# Mutating a minibinder against a Holdemanella restriction endonuclease subunit S

The surface this binder covered was a largely hydrophobic stretch of helices, edged with charged residues and flanked by a loop. It belongs to restriction endonuclease subunit S from Holdemanella, whose sequence here may represent just one domain.

Target sequence: SYYEKFDKCERCINDQIPFEIPNSWCWERLSSFCIINMGSSPKGNSINSDEKGGYEFHQGKSFFSSKHLLKSNVYTNQPTKLCPSSSVLLSVRAPVGKVNIVDRTICIGRGLASIKPFIDFEIELLYYFLTTLEPYFIDHSTGSTFKAITSNIVKECLLPVPPKNEQNRLLVAIKKIFSLLN

Starting binder, 71 residues: MTKKEIKQLIAKYAAFGPTDEKDAKEFKEKLKEVLEEYKDDEEMQKKLKKVEKAFEETFKENKEYYEKLKK

In silico complex, binder last:
């Protein structure tokens, strides 16, 4: 059985887990091992096309690729929310649930959230794990015309956390299988 | 089902359920459904059969790995 602590209580969460994991792993809420920042759009008059004029800005997923964030053509000299390097970006506005890795500091707007582990967790493994949650994010999005997911939905999603020494072995296996579909 | 959706399904079962027989059986059944959906696509059939073999190898390796951890 799988349990989580809630204040000074423990409760069984077996009905919330999607599958069995090895005994050395544990189920964790995303916020229990990652810093999650919801984006906030800078003022429109601070946005420009001059690379020397500020931080690269991403309002939403327009420059997502299959895995790594592509460079935008817009910058801001009055950044609101900065996403640190080695983060996973999540699209929190329609279409919700897409993820990309970013390896540089950028400004993120209202369409994105940044997710960065504060434990030793391979960012590429986190990326693959979060790709499996796209149906979960879509299912928990709210609104009829402008679907969005809240910070609580992001914070409370469950992911398995393997020990650090198993993470690279898992990455090798995942990448091998993904490459066969190319 | 789109190619991306197939990748997400495969990643879920390959990464998250490598040692449990029930999960492995469930994945094999789902993969059989996908193979039937693409029965007329020779290239996709070839790719998916390679994935099936890789999954079976990974499942066996994971079971052996975790058995060694128990001693």
């Amino acid at each position: 059985s799988y349990y989580e602590k809630f204040d000074k209580c423990e409760r069984c969460i077996n009905d919330q887990i999607p599958f069995e994991i090895p005994n050395s792993w544990c189920w964790e809420r995303l916020s229990s091992f990652c810093i999650i920042n919801m984006g906030s759009s800078p003022k429109g008059n601070s946005i420009n096309s001059d690379e020397k004029g500020g931080y690269e800005f991403h309002q939403g997923k327009s420059f997502f690729s299959s895995k790594h964030l592509l460079k935008s053509n817009v910058y801001t000299n009055q950044p609101t929310k900065l996403c640190p390097s080695s983060s996973v970006l999540l699209s929190v506005r329609a279409p919700v649930g897409k993820v990309n890795i970013v390896d540089r500091t950028i400004c993120i707007g209202r369409g994105l959230a940044s997710i960065k582990p504060f434990i030793d967790f391979e960012i590429e493994l986190l990326y693959y794990f979060l790709t499996t949650l796209e149906p979960y994010f879509i299912d928990h999005s709210t609104g009829s015309t402008f679907k969005a997911i809240t910070s609580n939905i992001v914070k409370e999603c469950l992911l398995p956390v393997p020990p650090k020494n198993e993470q690279n072995r898992l990455l090798v296996a995942i990448k091998k299988i993904f490459s066969l579909l190319n | 089902m789109t190619k991306k959706e197939i990748k997400q399904l495969i990643a879920k079962y390959a990464a998250f359920g490598p040692t449990d027989e029930k999960d492995a059986k469930e994945f094999k059944e789902k993969l059989k459904e996908v193979l039937e959906e693409y029965k007329d696509d020779e290239e996709m059939q070839k790719k998916l059969k390679k994935v099936e073999k890789a999954f079976e190898e990974t499942f066996k390796e994971n079971k052996e790995y975790y058995e060694k951890l128990k001693k």

The binder's first and third helices lay against target residues including F129, I177 and L181, with its far end reaching P22, W25, E166 and R169. All structures and binding outcomes here were computed, not measured. Each mutant was built on, and compared with, the best design so far, called the baseline.

## Q8M, E57Q and N62D

In the binder's first helix, Q8 hydrogen-bonded to target E134. In the third, E57 formed a salt bridge with target K176, and N62 hydrogen-bonded to target R169.

The mutant scored far below the baseline, with no reliable binding pose. Methionine cannot replace glutamine's hydrogen bonding, and glutamine lacks glutamate's charge, but no single mutation could be blamed.

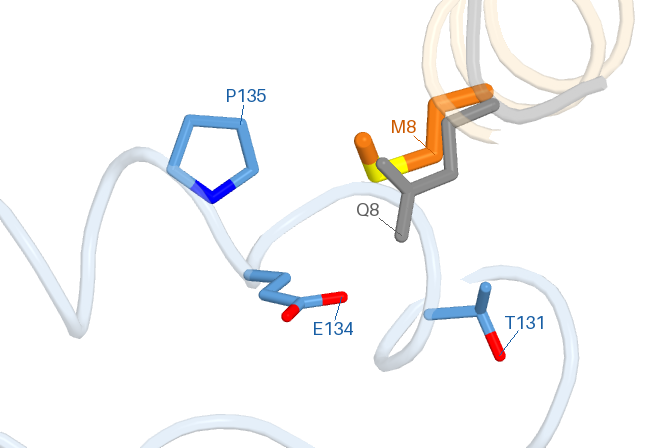
Q8M near target T131, E134 and P135, with the old side chain gray, the new one orange and target residues blue. These views use one predicted model apiece and draw its polar contacts as dashes; the discussion ignores those that don't recur across predictions.

## K70A

K70, at the end of the binder's third helix, had no lasting contact with the target.

Alanine here scored below the baseline. It made no stable contact either, and although binder T19 gained packing against target P22, the contacts did not explain the drop.

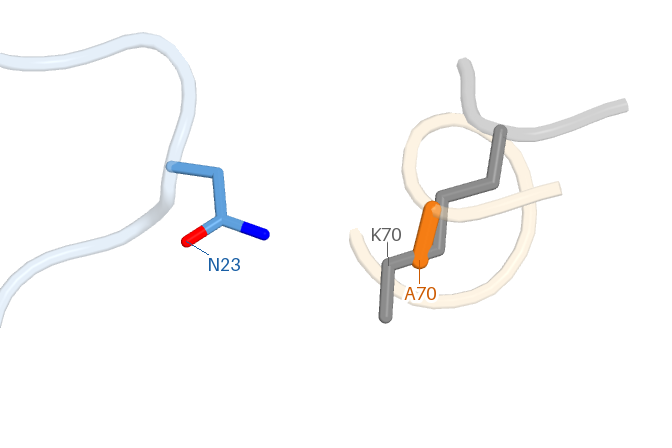
K70A beside target N23.

## D23E, A54Q and Y66S

Binder D23, in the second helix, grazed target F19 and E20. In the third helix, A54 grazed target I177 and L180, while Y66 packed against target P22 and E166 and hydrogen-bonded to W25, E166 and R169.

Together these scored far below the baseline, and the complex could not be modelled with confidence. Serine has neither tyrosine's ring nor its reach, making Y66S a plausible but unproven culprit.

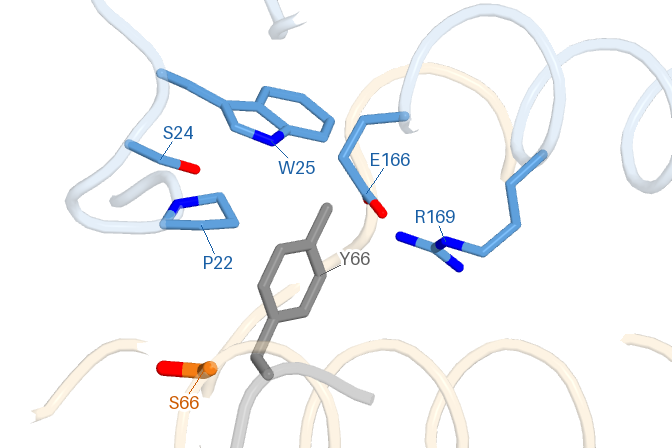
Y66S with target P22, S24, W25, E166 and R169.

## K4R, F16Y and Y66L

In the binder's first helix, K4 formed a salt bridge with target E134 near the like-charged K98, and F16 nestled against target F19, F129, T132 and P160. Y66 bridged target W25, E166 and R169.

The score fell far below the baseline, again without a trustworthy pose. Leucine, like serine, cannot reproduce the long hydrogen-bonding side chain at 66, and F16Y added a hydroxyl to a mostly greasy site. Either might have mattered, as might K4R.

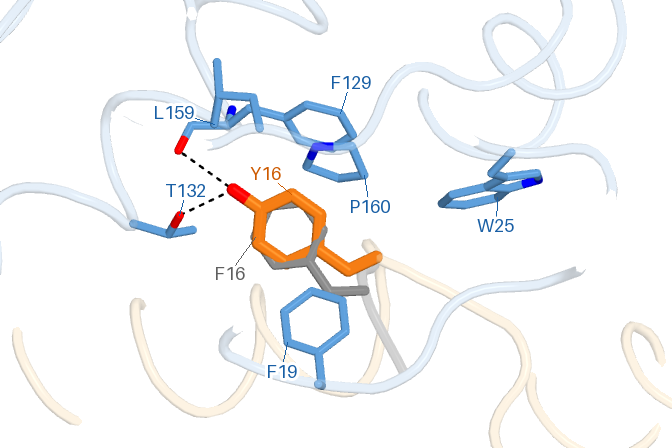
F16Y among target F19, W25, F129, T132, L159 and P160.

## L69F

L69, late in the binder's third helix, only brushed target E166.

This single mutation scored far below the baseline and left the binder's placement uncertain. The larger ring may have disturbed the helix end, though so light an original contact offered little explanation.

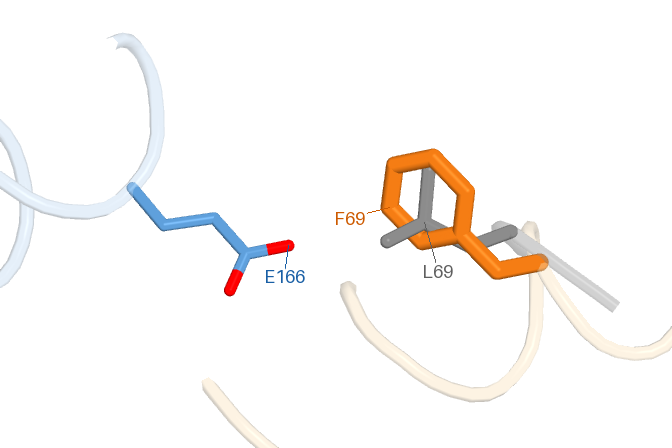
L69F next to target E166.

## G17H

G17, in the loop after the binder's first helix, made no steady contact with the target.

The mutant scored above the baseline and replaced it. H17 packed against target F19, neighboring binder P18 settled onto target P22 and W25, and the backbone of binder E61 hydrogen-bonded to target R169. Histidine offered a ring to an aromatic partner, and replacing flexible glycine may also have steadied the loop.

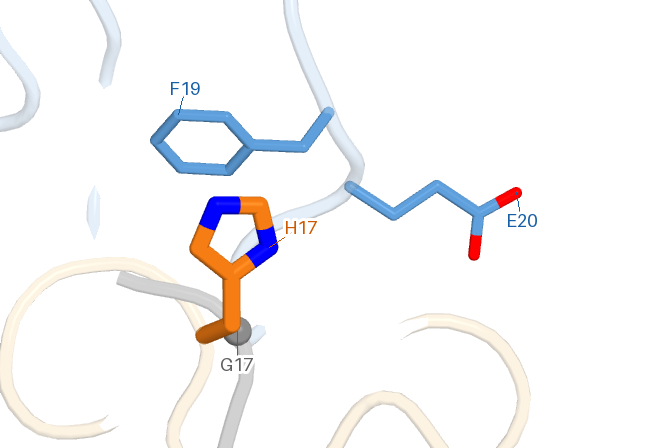
G17H with target F19 and E20.

## L48E

L48, in the binder's third helix, lightly touched target L181.

Glutamate scored far below the baseline. It found no steady partner, and the binder lost packing of K47 on target L181 and V51 on target I177, although E57 gained a salt bridge to target K176. Replacing a nonpolar side chain with a charge probably unsettled this part of the helix.

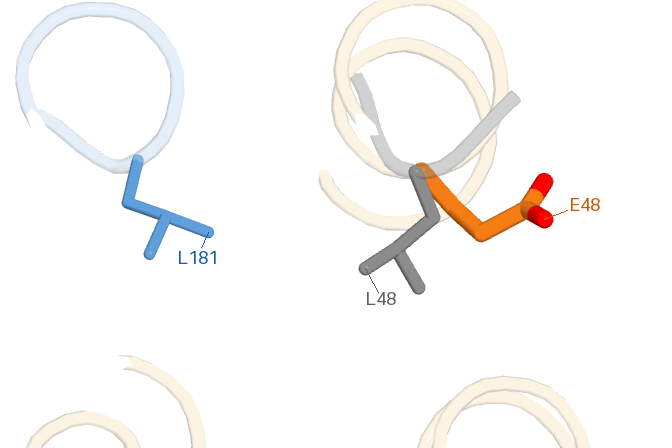
L48E near target L181.

## T19I

T19, in the binder's loop, just reached target P22.

Isoleucine scored far above the baseline and was carried forward with G17H. It packed along target E20, I21 and P22, while binder D20 hydrogen-bonded to the backbone of target E20. Some helical contacts shifted too. Isoleucine keeps threonine's branched shape but trades the hydroxyl for more hydrocarbon, which likely suited the target's isoleucine and proline.

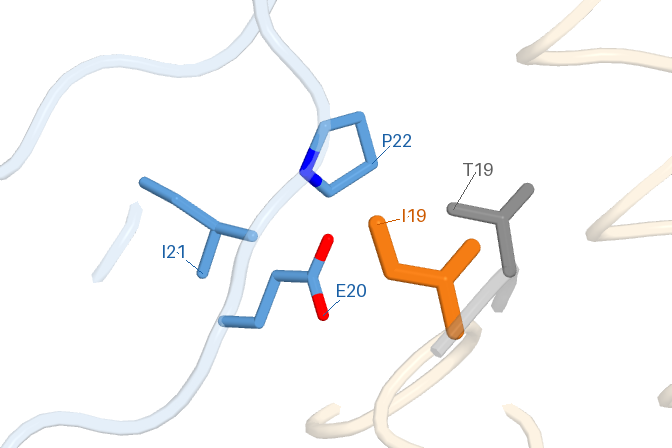
T19I against target E20, I21 and P22.

## A11W, F16Y and P18M

In the binder's first helix, A11 rested on target Y128, and F16 on target F19, F129, T132, L133, L159 and P160. In the binder's loop, P18 lay against target P22 and W25.

This combination scored far below the baseline. W11 packed on target Y128, T131 and F178 and hydrogen-bonded to T131, while Y16 hydrogen-bonded to target T132 and the F129 backbone. However, M18 left proline's partners for target I177, and binder K3 and I6 lost target L181. The binder seems to have shifted at a cost the new hydrogen bonds did not repay, though the responsible mutation was unclear.

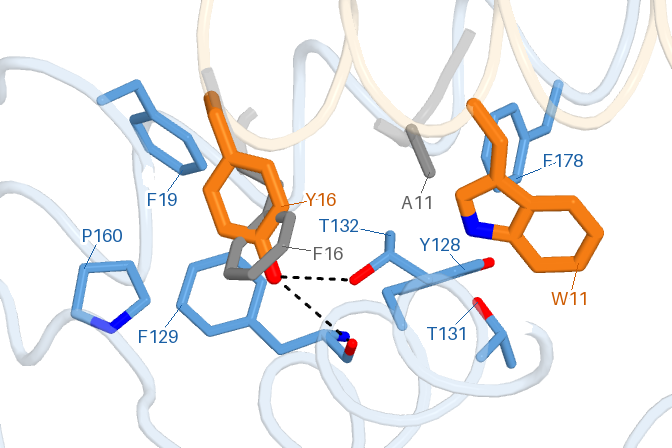
F16Y and A11W with target F19, Y128, F129, T131, T132, P160 and F178.

## F55Y

F55, in the binder's third helix, made glancing contact with target I177.

The mutant scored above the baseline, so Y55 was kept. Tyrosine still only grazed target I177. Elsewhere, binder K7 and Y66 gained hydrogen bonds to target N182 and R169, respectively, while F16 lost some packing. The benefit was presumably indirect, as the hydroxyl found no target partner.

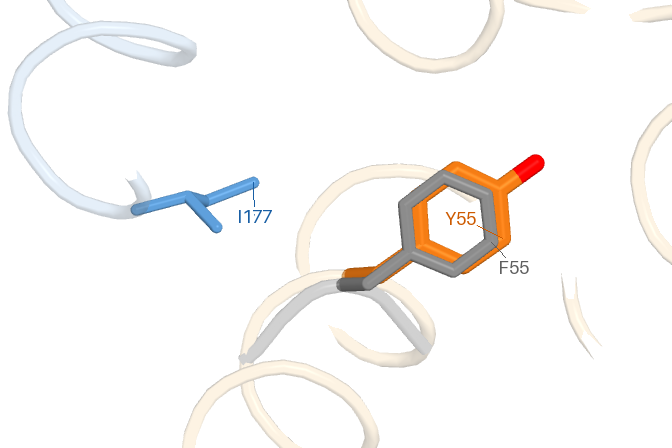
F55Y beside target I177.

## A14L

A14, in the binder's first helix, skimmed target L170, I174 and I177.

Leucine scored below the baseline. It packed against target I174 and I177, and neighboring residues gained contacts, but binder Y66 lost its hydrogen bond to target R169. The extra bulk may have altered how the binder sat, although the contacts gave no clear reason for the decline.

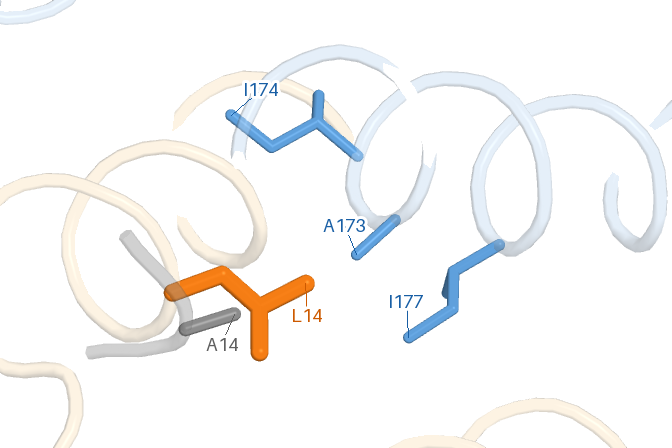
A14L facing target A173, I174 and I177.

## A14L, A15L and A54S

With A14 skimming the same target helix, binder A15 packed on target I174, and A54, in the third helix, grazed target I177 and L180.

The trio scored above the baseline, and all three were retained. L14 packed on target I174, and L15 spanned target Y128, F129 and I174. S54 only brushed target K176, I177 and L180. Binder Q8 gained hydrogen bonds to target E134 and the T131 backbone, though binder D20 let go of target E20.

Since A14L alone had scored lower, the gain apparently needed one or both companions. Leucine filling the aromatic patch at 15 was an attractive explanation, but no mutant isolated it.

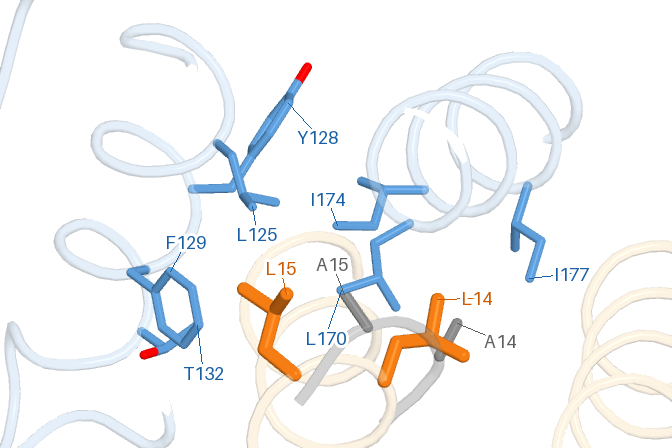
A15L and A14L among target L125, Y128, F129, T132, L170, I174 and I177.

## A11V

Binder A11, in the first helix, now only lightly touched target Y128, T132 and F178.

Valine scored below the baseline. It packed against all three, but binder Q8 lost both hydrogen bonds and I10 lost target F178. As with tryptophan earlier, a larger side chain here may have gained contacts by displacing its neighbors.

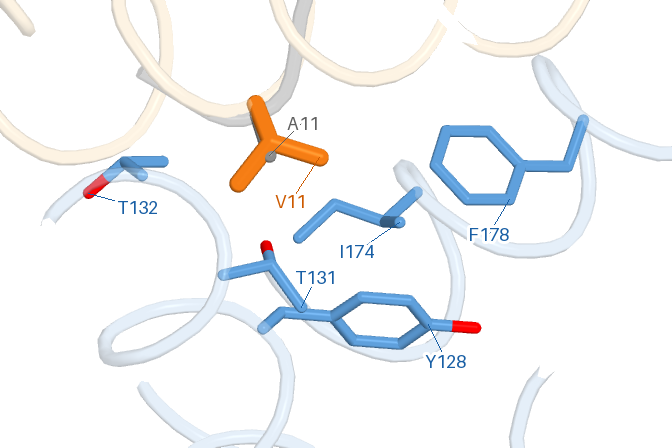
A11V with target Y128, T131, T132, I174 and F178.

## V51Y

V51, in the binder's third helix, packed against target I177, L180 and L181.

With tyrosine, the design scored far below the baseline. Y51 kept only target L181, binder I6 and K47 lost that same residue, and binder K50 lost target L180. The ring was probably too large for a spot that valine fitted snugly.

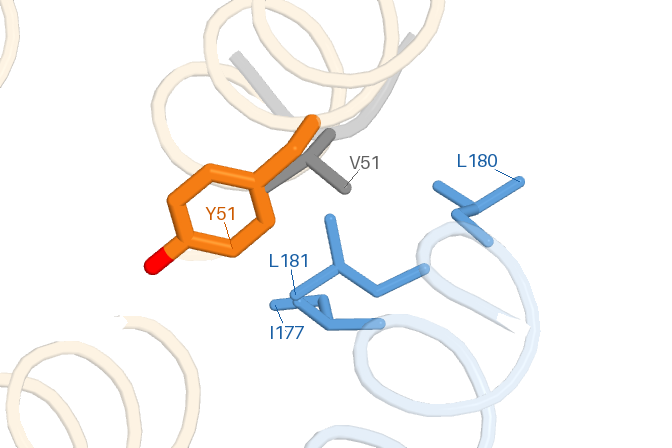
V51Y against target I177, L180 and L181.

## K3F, L48E and Y65F

K3, in the binder's first helix, hydrogen-bonded to the backbone of target L181. In the third helix, L48 brushed that residue, and Y65 packed on target E166 and R169.

The mutant scored far below the baseline. F3 packed on target L181, F65 kept tyrosine's partners, and E48 again made no steady contact. Binder K7 and K47 lost their hydrogen bonds to target N182. L48E, already costly alone on an earlier baseline, was the likeliest cause.

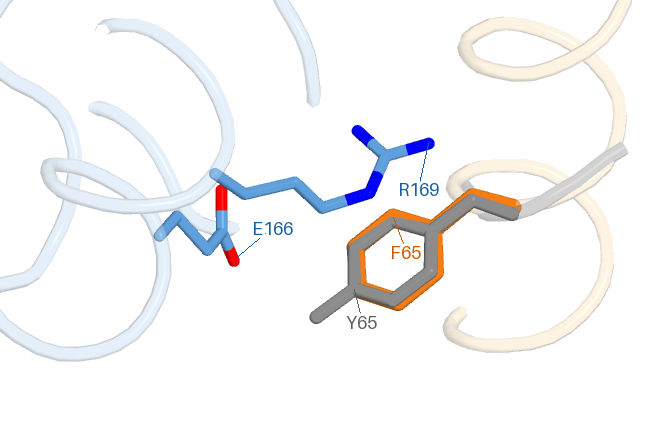
Y65F beside target E166 and R169.

## What this target wants from a binder

The best design carried A14L, A15L, G17H, T19I, A54S and F55Y. It scored far above the starting binder, with a confidently predicted interface.

Final sequence: MTKKEIKQLIAKYLLFHPIDEKDAKEFKEKLKEVLEEYKDDEEMQKKLKKVEKSYEETFKENKEYYEKLKK

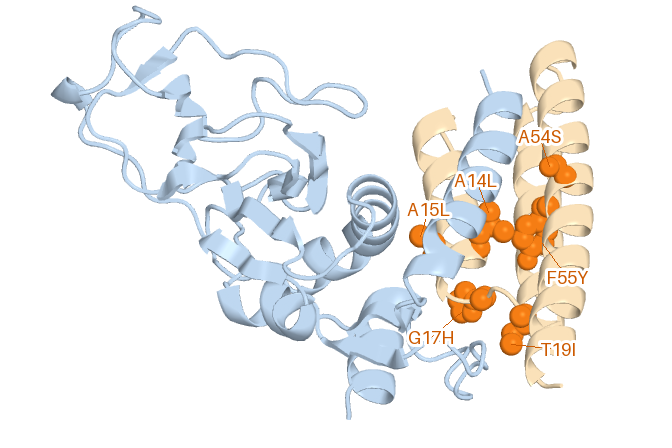
The final complex, with the target pale blue, the binder pale orange and side chains that differ from the start shown as orange spheres.

The predictions favored a binder loop that covered target F19 through P22 and W25, with histidine at 17, proline at 18 and, above all, isoleucine at 19. In the first helix, nonpolar I6, I10, L14, L15 and F16 covered the target's hydrophobic face, with the two leucines supported only as a set with S54. In the third, compact V51 suited target I177, L180 and L181, and tyrosine was preferred to phenylalanine at 55.

Polar contacts framed that core. Binder K3, K7 and K47 held target L181 and N182, Q8 reached T131 and E134, and N62, Y65 and Y66 engaged the region around W25, E166 and R169.

The predictions argued against glutamate at 48, extra bulk at 11, 51 or 69, and alanine at 70. Replacing F16 or Y66 also looked risky, although those changes were only tried in combinations.